The target is a flavodoxin-like domain-containing protein from unclassified Candidatus Latescibacteria.

Target sequence: MADPFEVVKTGGGKMKILIAYYSDTGNTEKIAQDVEKLLSDQQVSIARVRPVKNYRDRFTQLLSAVFRRKPPVEAAVTDLEGFDLLVIGAPIWSRRPAPPMISYIEELQNCTDKPAVTFVSSLAGGYRDSLRKKLEEKGLQVLETLAFKKAILEETELAKLREAVRRCQAK

Starting binder sequence: PTEEEYEAIFAEFAKNGVEPTLKRLLNQAGLFPADEMTEEQQAEFYRSVLRDGQRYAELYEANQ

Predicted structure:
Amino acid sequence: MADPFEVVKTGGGKMKILIAYYSDTGNTEKIAQDVEKLLSDQQVSIARVRPVKNYRDRFTQLLSAVFRRKPPVEAAVTDLEGFDLLVIGAPIWSRRPAPPMISYIEELQNCTDKPAVTFVSSLAGGYRDSLRKKLEEKGLQVLETLAFKKAILEETELAKLREAVRRCQAK
Amino acid sequence: PTEEEYEAIFAEFAKNGVEPTLKRLLNQAGLFPADEMTEEQQAEFYRSVLRDGQRYAELYEANQ
């Protein structure tokens, strides 16, 4: 609760936010870049998830989608120690998040009670809760789930992101 | 996919042909890639899948 006689600190209380994403055609990457800009008043780190081998051609990509095999991945950050919020996103393939993001989630460390906001992109929109279960199994606290149509950032979804960030700052 | 899954696909290529097998796999993939790609990107994706599938089928037969 705010003390009416206490000066509110600004600039010294930046949250440390990790934005982690996988993107194939660029839709999810565009969303991640726009989210980074929206959060530019915070300390933001980017982790692009990259499959090590399995998506070098479209036939291999098709087989991964059909068989739901999770490829090995690499990313700059998998340890959540020191981050105040994870913002994590992937495209939807066959009604589920793309398998590379599932591999990334399984590699996350220091996840217990870590706040998270998820986002997904799809042609028609939807599937907003599709990342929730995997993150909760790792111990993260999913504050909000966003769904974007392709790379279109609708204000209703952005308002949800801002509210989730505000809730993390109030703690 | 596993080695067994690849072997089954390649055997199907040999038995039924590359294009019919790819059509079955695309149907099995459901909304992929349509849930991510524009119509123009989908056309390019399908051409690439056919080209890549044929290439893998040729490599597999060359190594039998």

All structures and effects described here are expectations from a computational model, not measurements, and real binding may differ.

## Candidate 1: Ala29 and Phe45

The binder gets asparagine in place of Ala29, whose backbone hydrogen-bonds to target Ser94, and glutamine in place of Phe45, which rests against target Arg58. Predicted affinity falls far below that of the starting design, our first baseline. The model cannot place this candidate reliably. Losing the aromatic ring beside Arg58 may matter, but the two swaps cannot be separated.

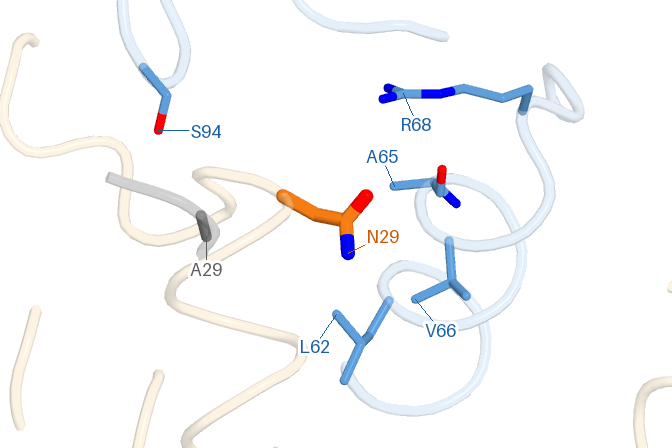
Asparagine in place of Ala29 near target Leu62, Ala65, Val66 and Ser94, with the old side chain gray, the new one orange and target residues blue. The close-ups each come from a single predicted structure, whose polar contacts are dashed; a bond that most other predictions lack is treated as absent in the text.

## Candidate 2: Leu25

Aspartate goes in place of Leu25, which sits in the binder's second helix against target Leu62 and Leu63. Predicted binding strength is far lower than the baseline's. No dependable pose emerges, probably because burying a charge among leucines costs it its water with no polar partner in return.

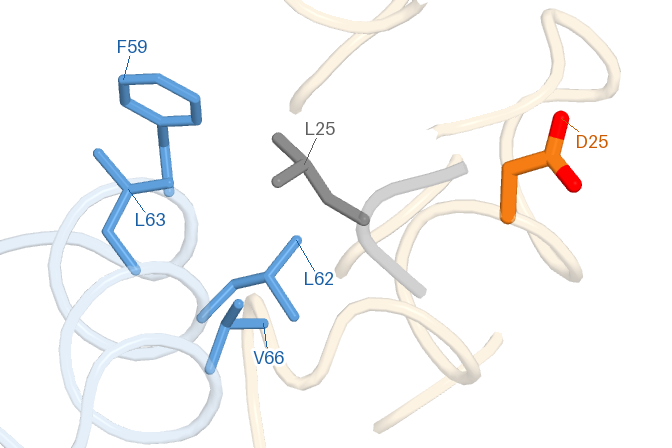
Aspartate in place of Leu25, overlaid on the earlier pose near target Phe59, Leu62, Leu63 and Val66.

## Candidate 3: Phe32

This candidate has valine in place of Phe32, a binder loop residue touching target Gln61, Leu62, Ala65 and Trp93. Bearing this swap, the binder is expected to bind less strongly. Its placement becomes uncertain. Valine is also hydrophobic, but is likely too short to span the surface the ring covers.

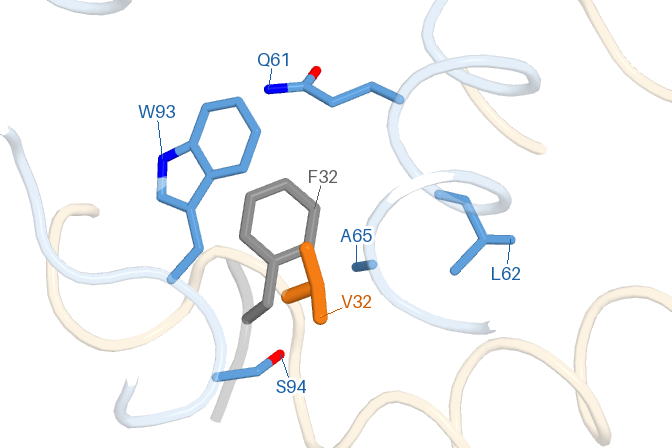
Valine in place of Phe32 near target Gln61, Leu62, Ala65 and Trp93.

## Candidate 4: Tyr6 and Phe45

Glutamine goes in place of Tyr6, which meets target Leu63 from the binder's first helix, and serine in place of Phe45, next to target Arg58. Together they give a severely compromised predicted affinity. The model settles on no clear arrangement. Both swaps trade an aromatic ring for a smaller polar group, so either could weaken the packing.

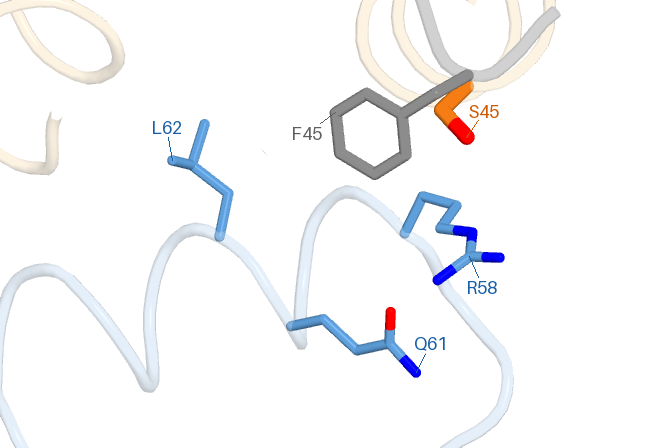
Serine in place of Phe45 near target Arg58, Gln61 and Leu62.

## Candidate 5: Val49

The swap is serine in place of Val49, which lies against target Arg58 from the binder's third helix. Predicted affinity is roughly maintained, and the baseline stays. Ser49 only grazes target Arg58 and Phe59. Binder Phe45 and Asp35 pick up target Leu62 and Ile92, respectively, while binder Leu22 loses target Phe59. These shifts may offset one another.

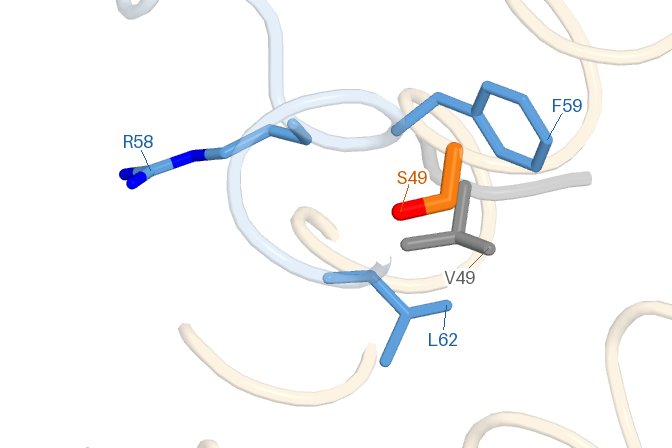
Serine in place of Val49 near target Arg58, Phe59 and Leu62.

## Candidate 6: Gln28 and Asp35

The binder takes tryptophan in place of Gln28, which touches target Val66, and tyrosine in place of Asp35, a loop residue hydrogen-bonded to the backbone of target Ser94 and Leu123. Computed binding strength is far below the baseline's. There is no trustworthy pose to inspect, but either large ring might crowd the interface, and tyrosine gives up aspartate's compact hydrogen-bond acceptor.

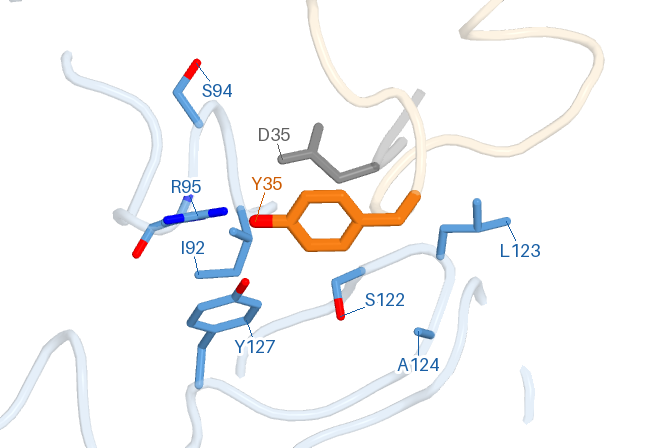
Tyrosine in place of Asp35, overlaid on the earlier pose near target Ile92, Ser94, Arg95 and Leu123.

## Candidate 7: Glu5 and Glu36

Methionine goes in place of Glu5, which touches target Phe67 and forms a salt bridge with Arg69. Leucine goes in place of Glu36, a loop residue that hydrogen-bonds to target Thr25, Asn27 and Trp93 and lies near the like charge of Asp24. With both swaps, the binder is predicted to bind less strongly. The pose is unresolved, perhaps because neither new side chain can replace the polar bonds.

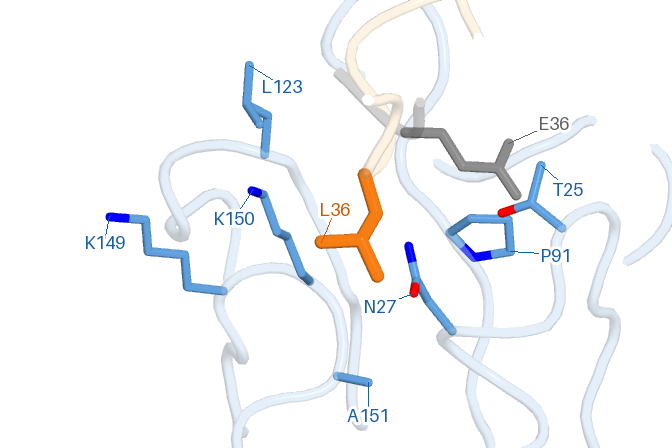
Leucine in place of Glu36, overlaid on the earlier pose near target Thr25, Asn27, Pro91 and Leu123.

## Candidate 8: Glu36

The only swap is tyrosine in place of Glu36, the binder's acid beside target Asp24, Thr25, Pro91 and Trp93. It gives a greatly improved predicted affinity, and this candidate becomes the baseline. Tyr36 hydrogen-bonds to target Asp24 and Trp93 and lies against both, as well as Thr25. It plausibly relieves charge repulsion while keeping a hydrogen-bonding group, which leucine lacks.

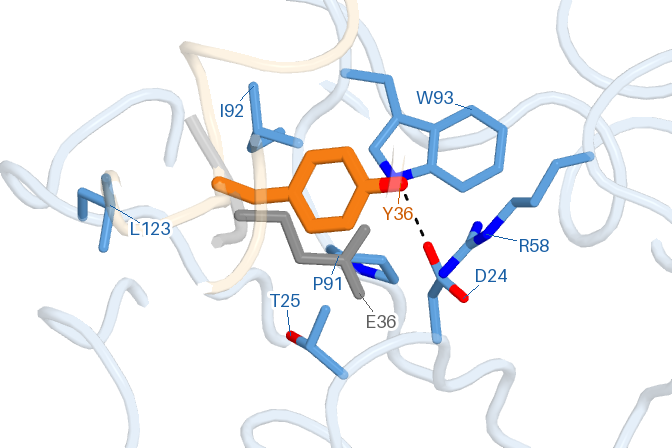
Tyrosine in place of Glu36 near target Asp24, Thr25, Pro91 and Trp93.

## Candidate 9: Glu5 and Asp35

Proline goes in place of Glu5, the partner of target Phe67 and Arg69, and valine in place of Asp35, which now touches target Trp93 and bonds to the backbone of Ser94, Arg95 and Leu123. Predicted affinity worsens. Pro5 makes no lasting contact, though binder Glu3 takes over the salt bridge. Val35 keeps only the backbone bond to target Leu123. The lost side-chain bonds, or proline disturbing the first helix, could be responsible.

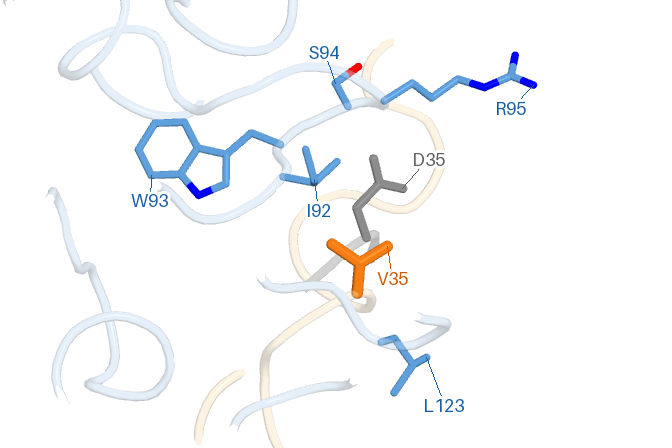
Valine in place of Asp35 near target Trp93, Ser94, Arg95 and Leu123.

## Candidate 10: Tyr36 and Tyr56

Glutamate returns in place of Tyr36, which bonds to target Asp24 and Trp93. Arginine goes in place of Tyr56, which hydrogen-bonds to target Asp57 and Thr60 and touches Phe59 from the third helix. Predicted binding strength is higher than the baseline's, so both swaps carry forward.

Glu36 bonds to target Thr25 and touches Pro91. Arg56 forms a salt bridge with target Asp57, hydrogen-bonds to Asn54 and Thr60, and still lies against Phe59. Binder Tyr6 also gains target Phe59 and Thr60. Since Arg56 is now the only difference from the start, it accounts for the gain over that design, likely by pairing charges while preserving packing.

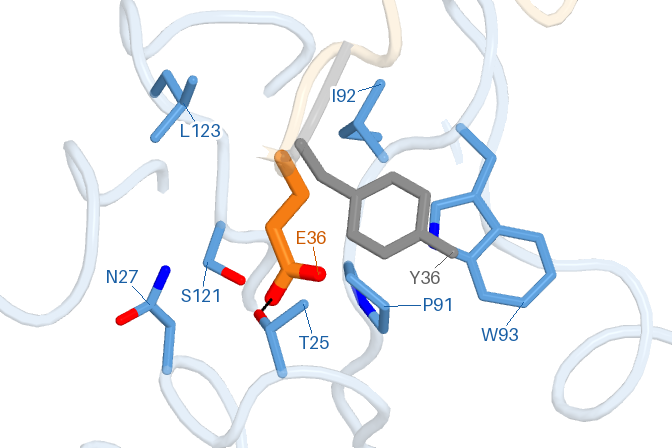
Glutamate in place of Tyr36 near target Thr25, Asn27, Pro91 and Trp93.

## Candidate 11: Phe13 and Arg56

The binder gets tyrosine in place of Phe13, which touches target Phe59, and asparagine in place of Arg56, the link to target Asn54, Asp57 and Thr60. So altered, it is expected to bind far less strongly. Both new residues touch target Phe59, but the polar bonds at position 56 vanish, as does binder Tyr6's bond to target Thr60. Asparagine is probably too short, and lacks the charge, though Tyr13 may share the blame.

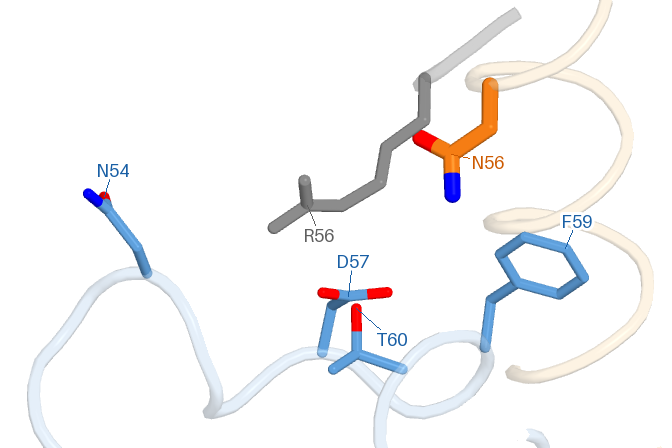
Asparagine in place of Arg56 near target Asn54, Asp57, Phe59 and Thr60.

## Candidate 12: Phe45 and Arg56

Tyrosine goes in place of Phe45, beside target Arg58, and phenylalanine in place of Arg56, the salt-bridge partner of target Asp57. The pair sharply compromises predicted affinity. Tyr45 still meets target Arg58, and Phe56 lies against target Asp57 and Phe59 without polar bonds. Binder Tyr6 loses target Phe59 and Thr60. Packing alone seems insufficient at position 56, although the added hydroxyl at 45 could also contribute.

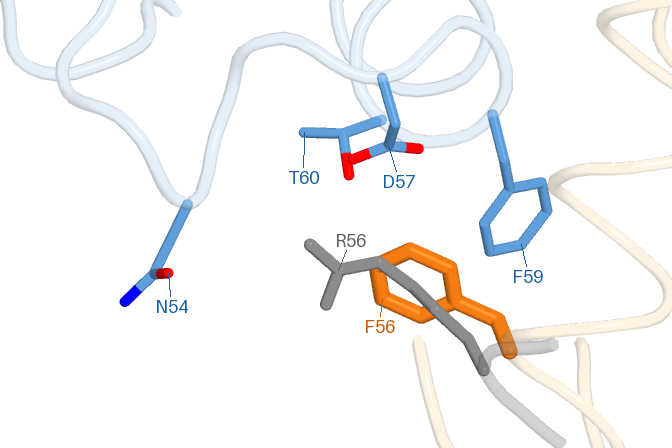
Phenylalanine in place of Arg56 near target Asn54, Asp57, Phe59 and Thr60.

## Candidate 13: Leu22

This candidate has methionine in place of Leu22, which meets target Phe59 from the second helix. Predicted affinity worsens greatly. Met22 still touches target Phe59, and binder Phe32 gains target Gln61, so the contacts do not explain the drop.

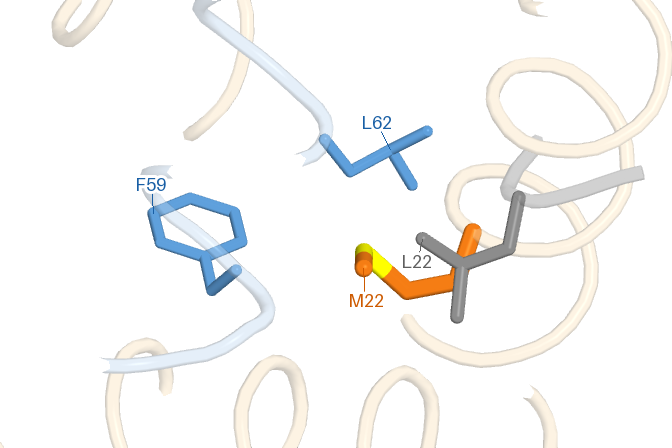
Methionine in place of Leu22 near target Phe59 and Leu62.

## Candidate 14: Gln28 and Gly53

Histidine goes in place of Gln28, against target Val66, and valine in place of Gly53, which just brushes target Phe59. Modelled binding strength is far lower than the baseline's. His28 loses steady contact. Val53 presses on target Phe59, while binder Leu22, Leu25 and Tyr6 lose target Phe59, Leu63 and Thr60, respectively. The added bulk may displace Phe59, but neither swap is tested alone.

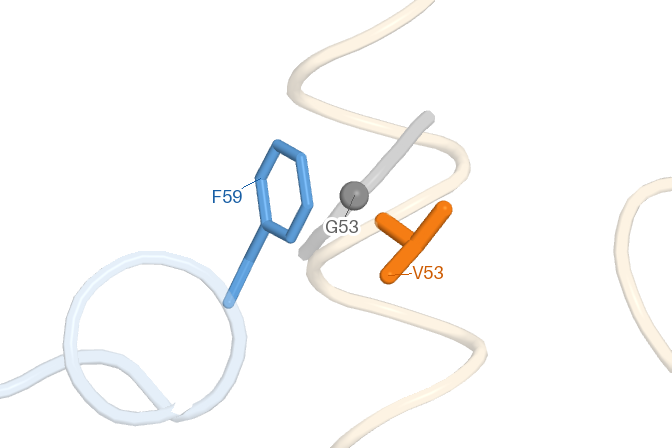
Valine in place of Gly53 near target Phe59.

## Candidate 15: Leu26 and Asp35

Alanine goes in place of Leu26, which touches target Leu62, and serine in place of Asp35, now against target Ile92 and Ser94 and bonded to the backbone of Arg95 and Leu123. Carrying these swaps, the binder is predicted to bind much less strongly. Ala26 hardly reaches target Leu62, and Ser35 keeps only the backbone bond to target Leu123. Either shortened side chain could loosen the fit.

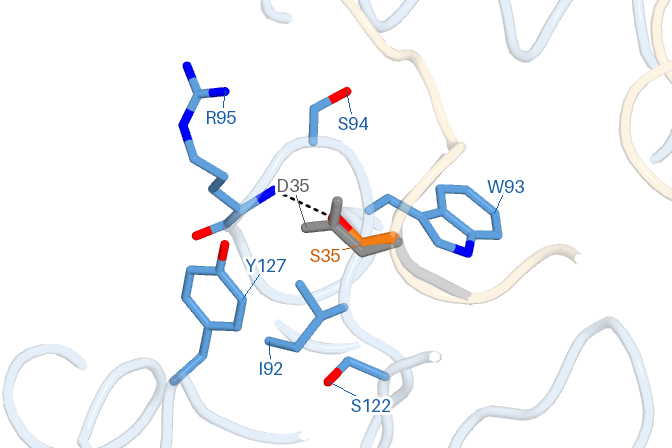
Serine in place of Asp35 near target Ile92, Trp93, Ser94 and Arg95.

## Candidate 16: Leu26 and Arg56

The swaps are valine in place of Leu26, beside target Leu62, and histidine in place of Arg56, which links target Asn54, Asp57 and Thr60. They give a compromised predicted affinity. Val26 still touches target Leu62. His56 hydrogen-bonds to target Asp57 but lacks the salt bridge and the other bonds, and binder Tyr6 loses target Phe59 and Thr60. Shorter, mostly neutral histidine may be only a partial substitute, though Val26 could also matter.

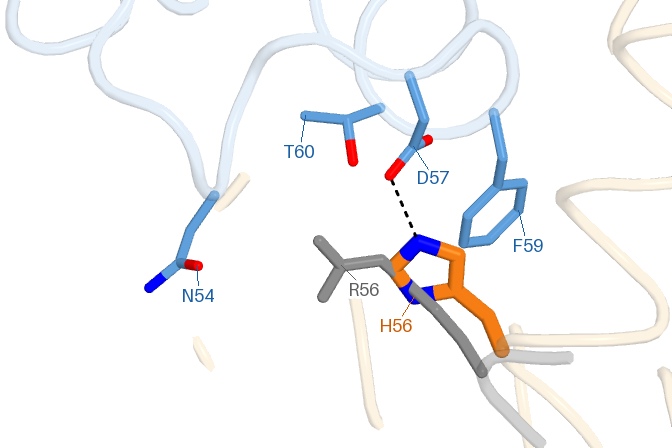
Histidine in place of Arg56 near target Asn54, Asp57, Phe59 and Thr60.

## Candidate 17: Leu59

Alanine goes in place of the binder's Leu59, a third-helix residue with no consistent target contact. Predicted affinity is about the same, and the baseline stays. Ala59 likewise stays clear of the target, which probably explains the tolerance.

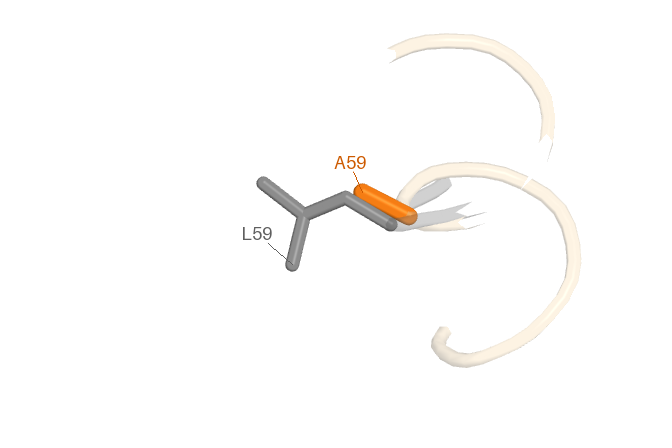
Alanine in place of Leu59, with no target residue near enough to show.

## What the predictions favor

The best design is candidate 10, with a confidently modelled interface and far better predicted binding than the start. Its only net change is arginine in place of Tyr56.

Final sequence: PTEEEYEAIFAEFAKNGVEPTLKRLLNQAGLFPADEMTEEQQAEFYRSVLRDGQRRAELYEANQ

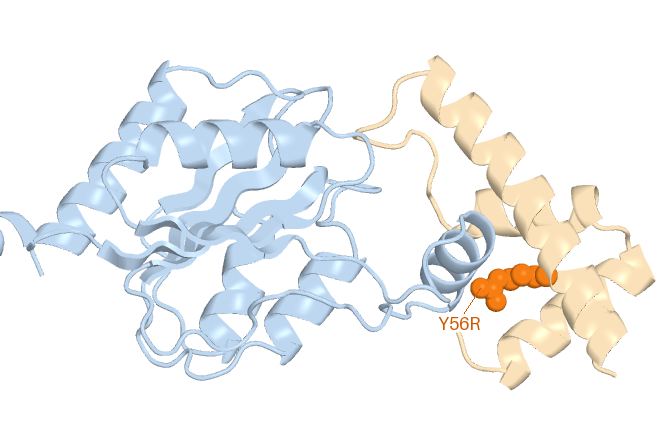
The final complex, with the target pale blue, the binder pale orange and the side chain that differs from the start as orange spheres.

The predictions favor hydrophobic cover for the target helix bearing Phe59, Leu62, Leu63, Val66 and Phe67. Binder Tyr6, Ile9, Phe10, Phe13, Leu22, Leu25 and Leu26 supply most of it, while binder Phe45 lies against target Arg58. Fit appears to matter as well as hydrophobicity, since methionine at 22 and valine at 32 each fare poorly.

Around that patch, the model prefers matched polar groups: a long, positive side chain at binder position 56 for target Asn54, Asp57 and Thr60, aspartate at 35 for the target backbone around Arg95, and glutamate at 5 for target Arg69. The last two rest only on paired swaps. Position 36 accepts glutamate or tyrosine. Tyrosine is strongly favored alongside Tyr56, but is untested with Arg56.

Binder positions 49 and 59 tolerate smaller residues. The predictions argue against a charge at 25 and, less certainly, against shortening Leu26, adding bulk at 28 or 53, or removing the ring at 45.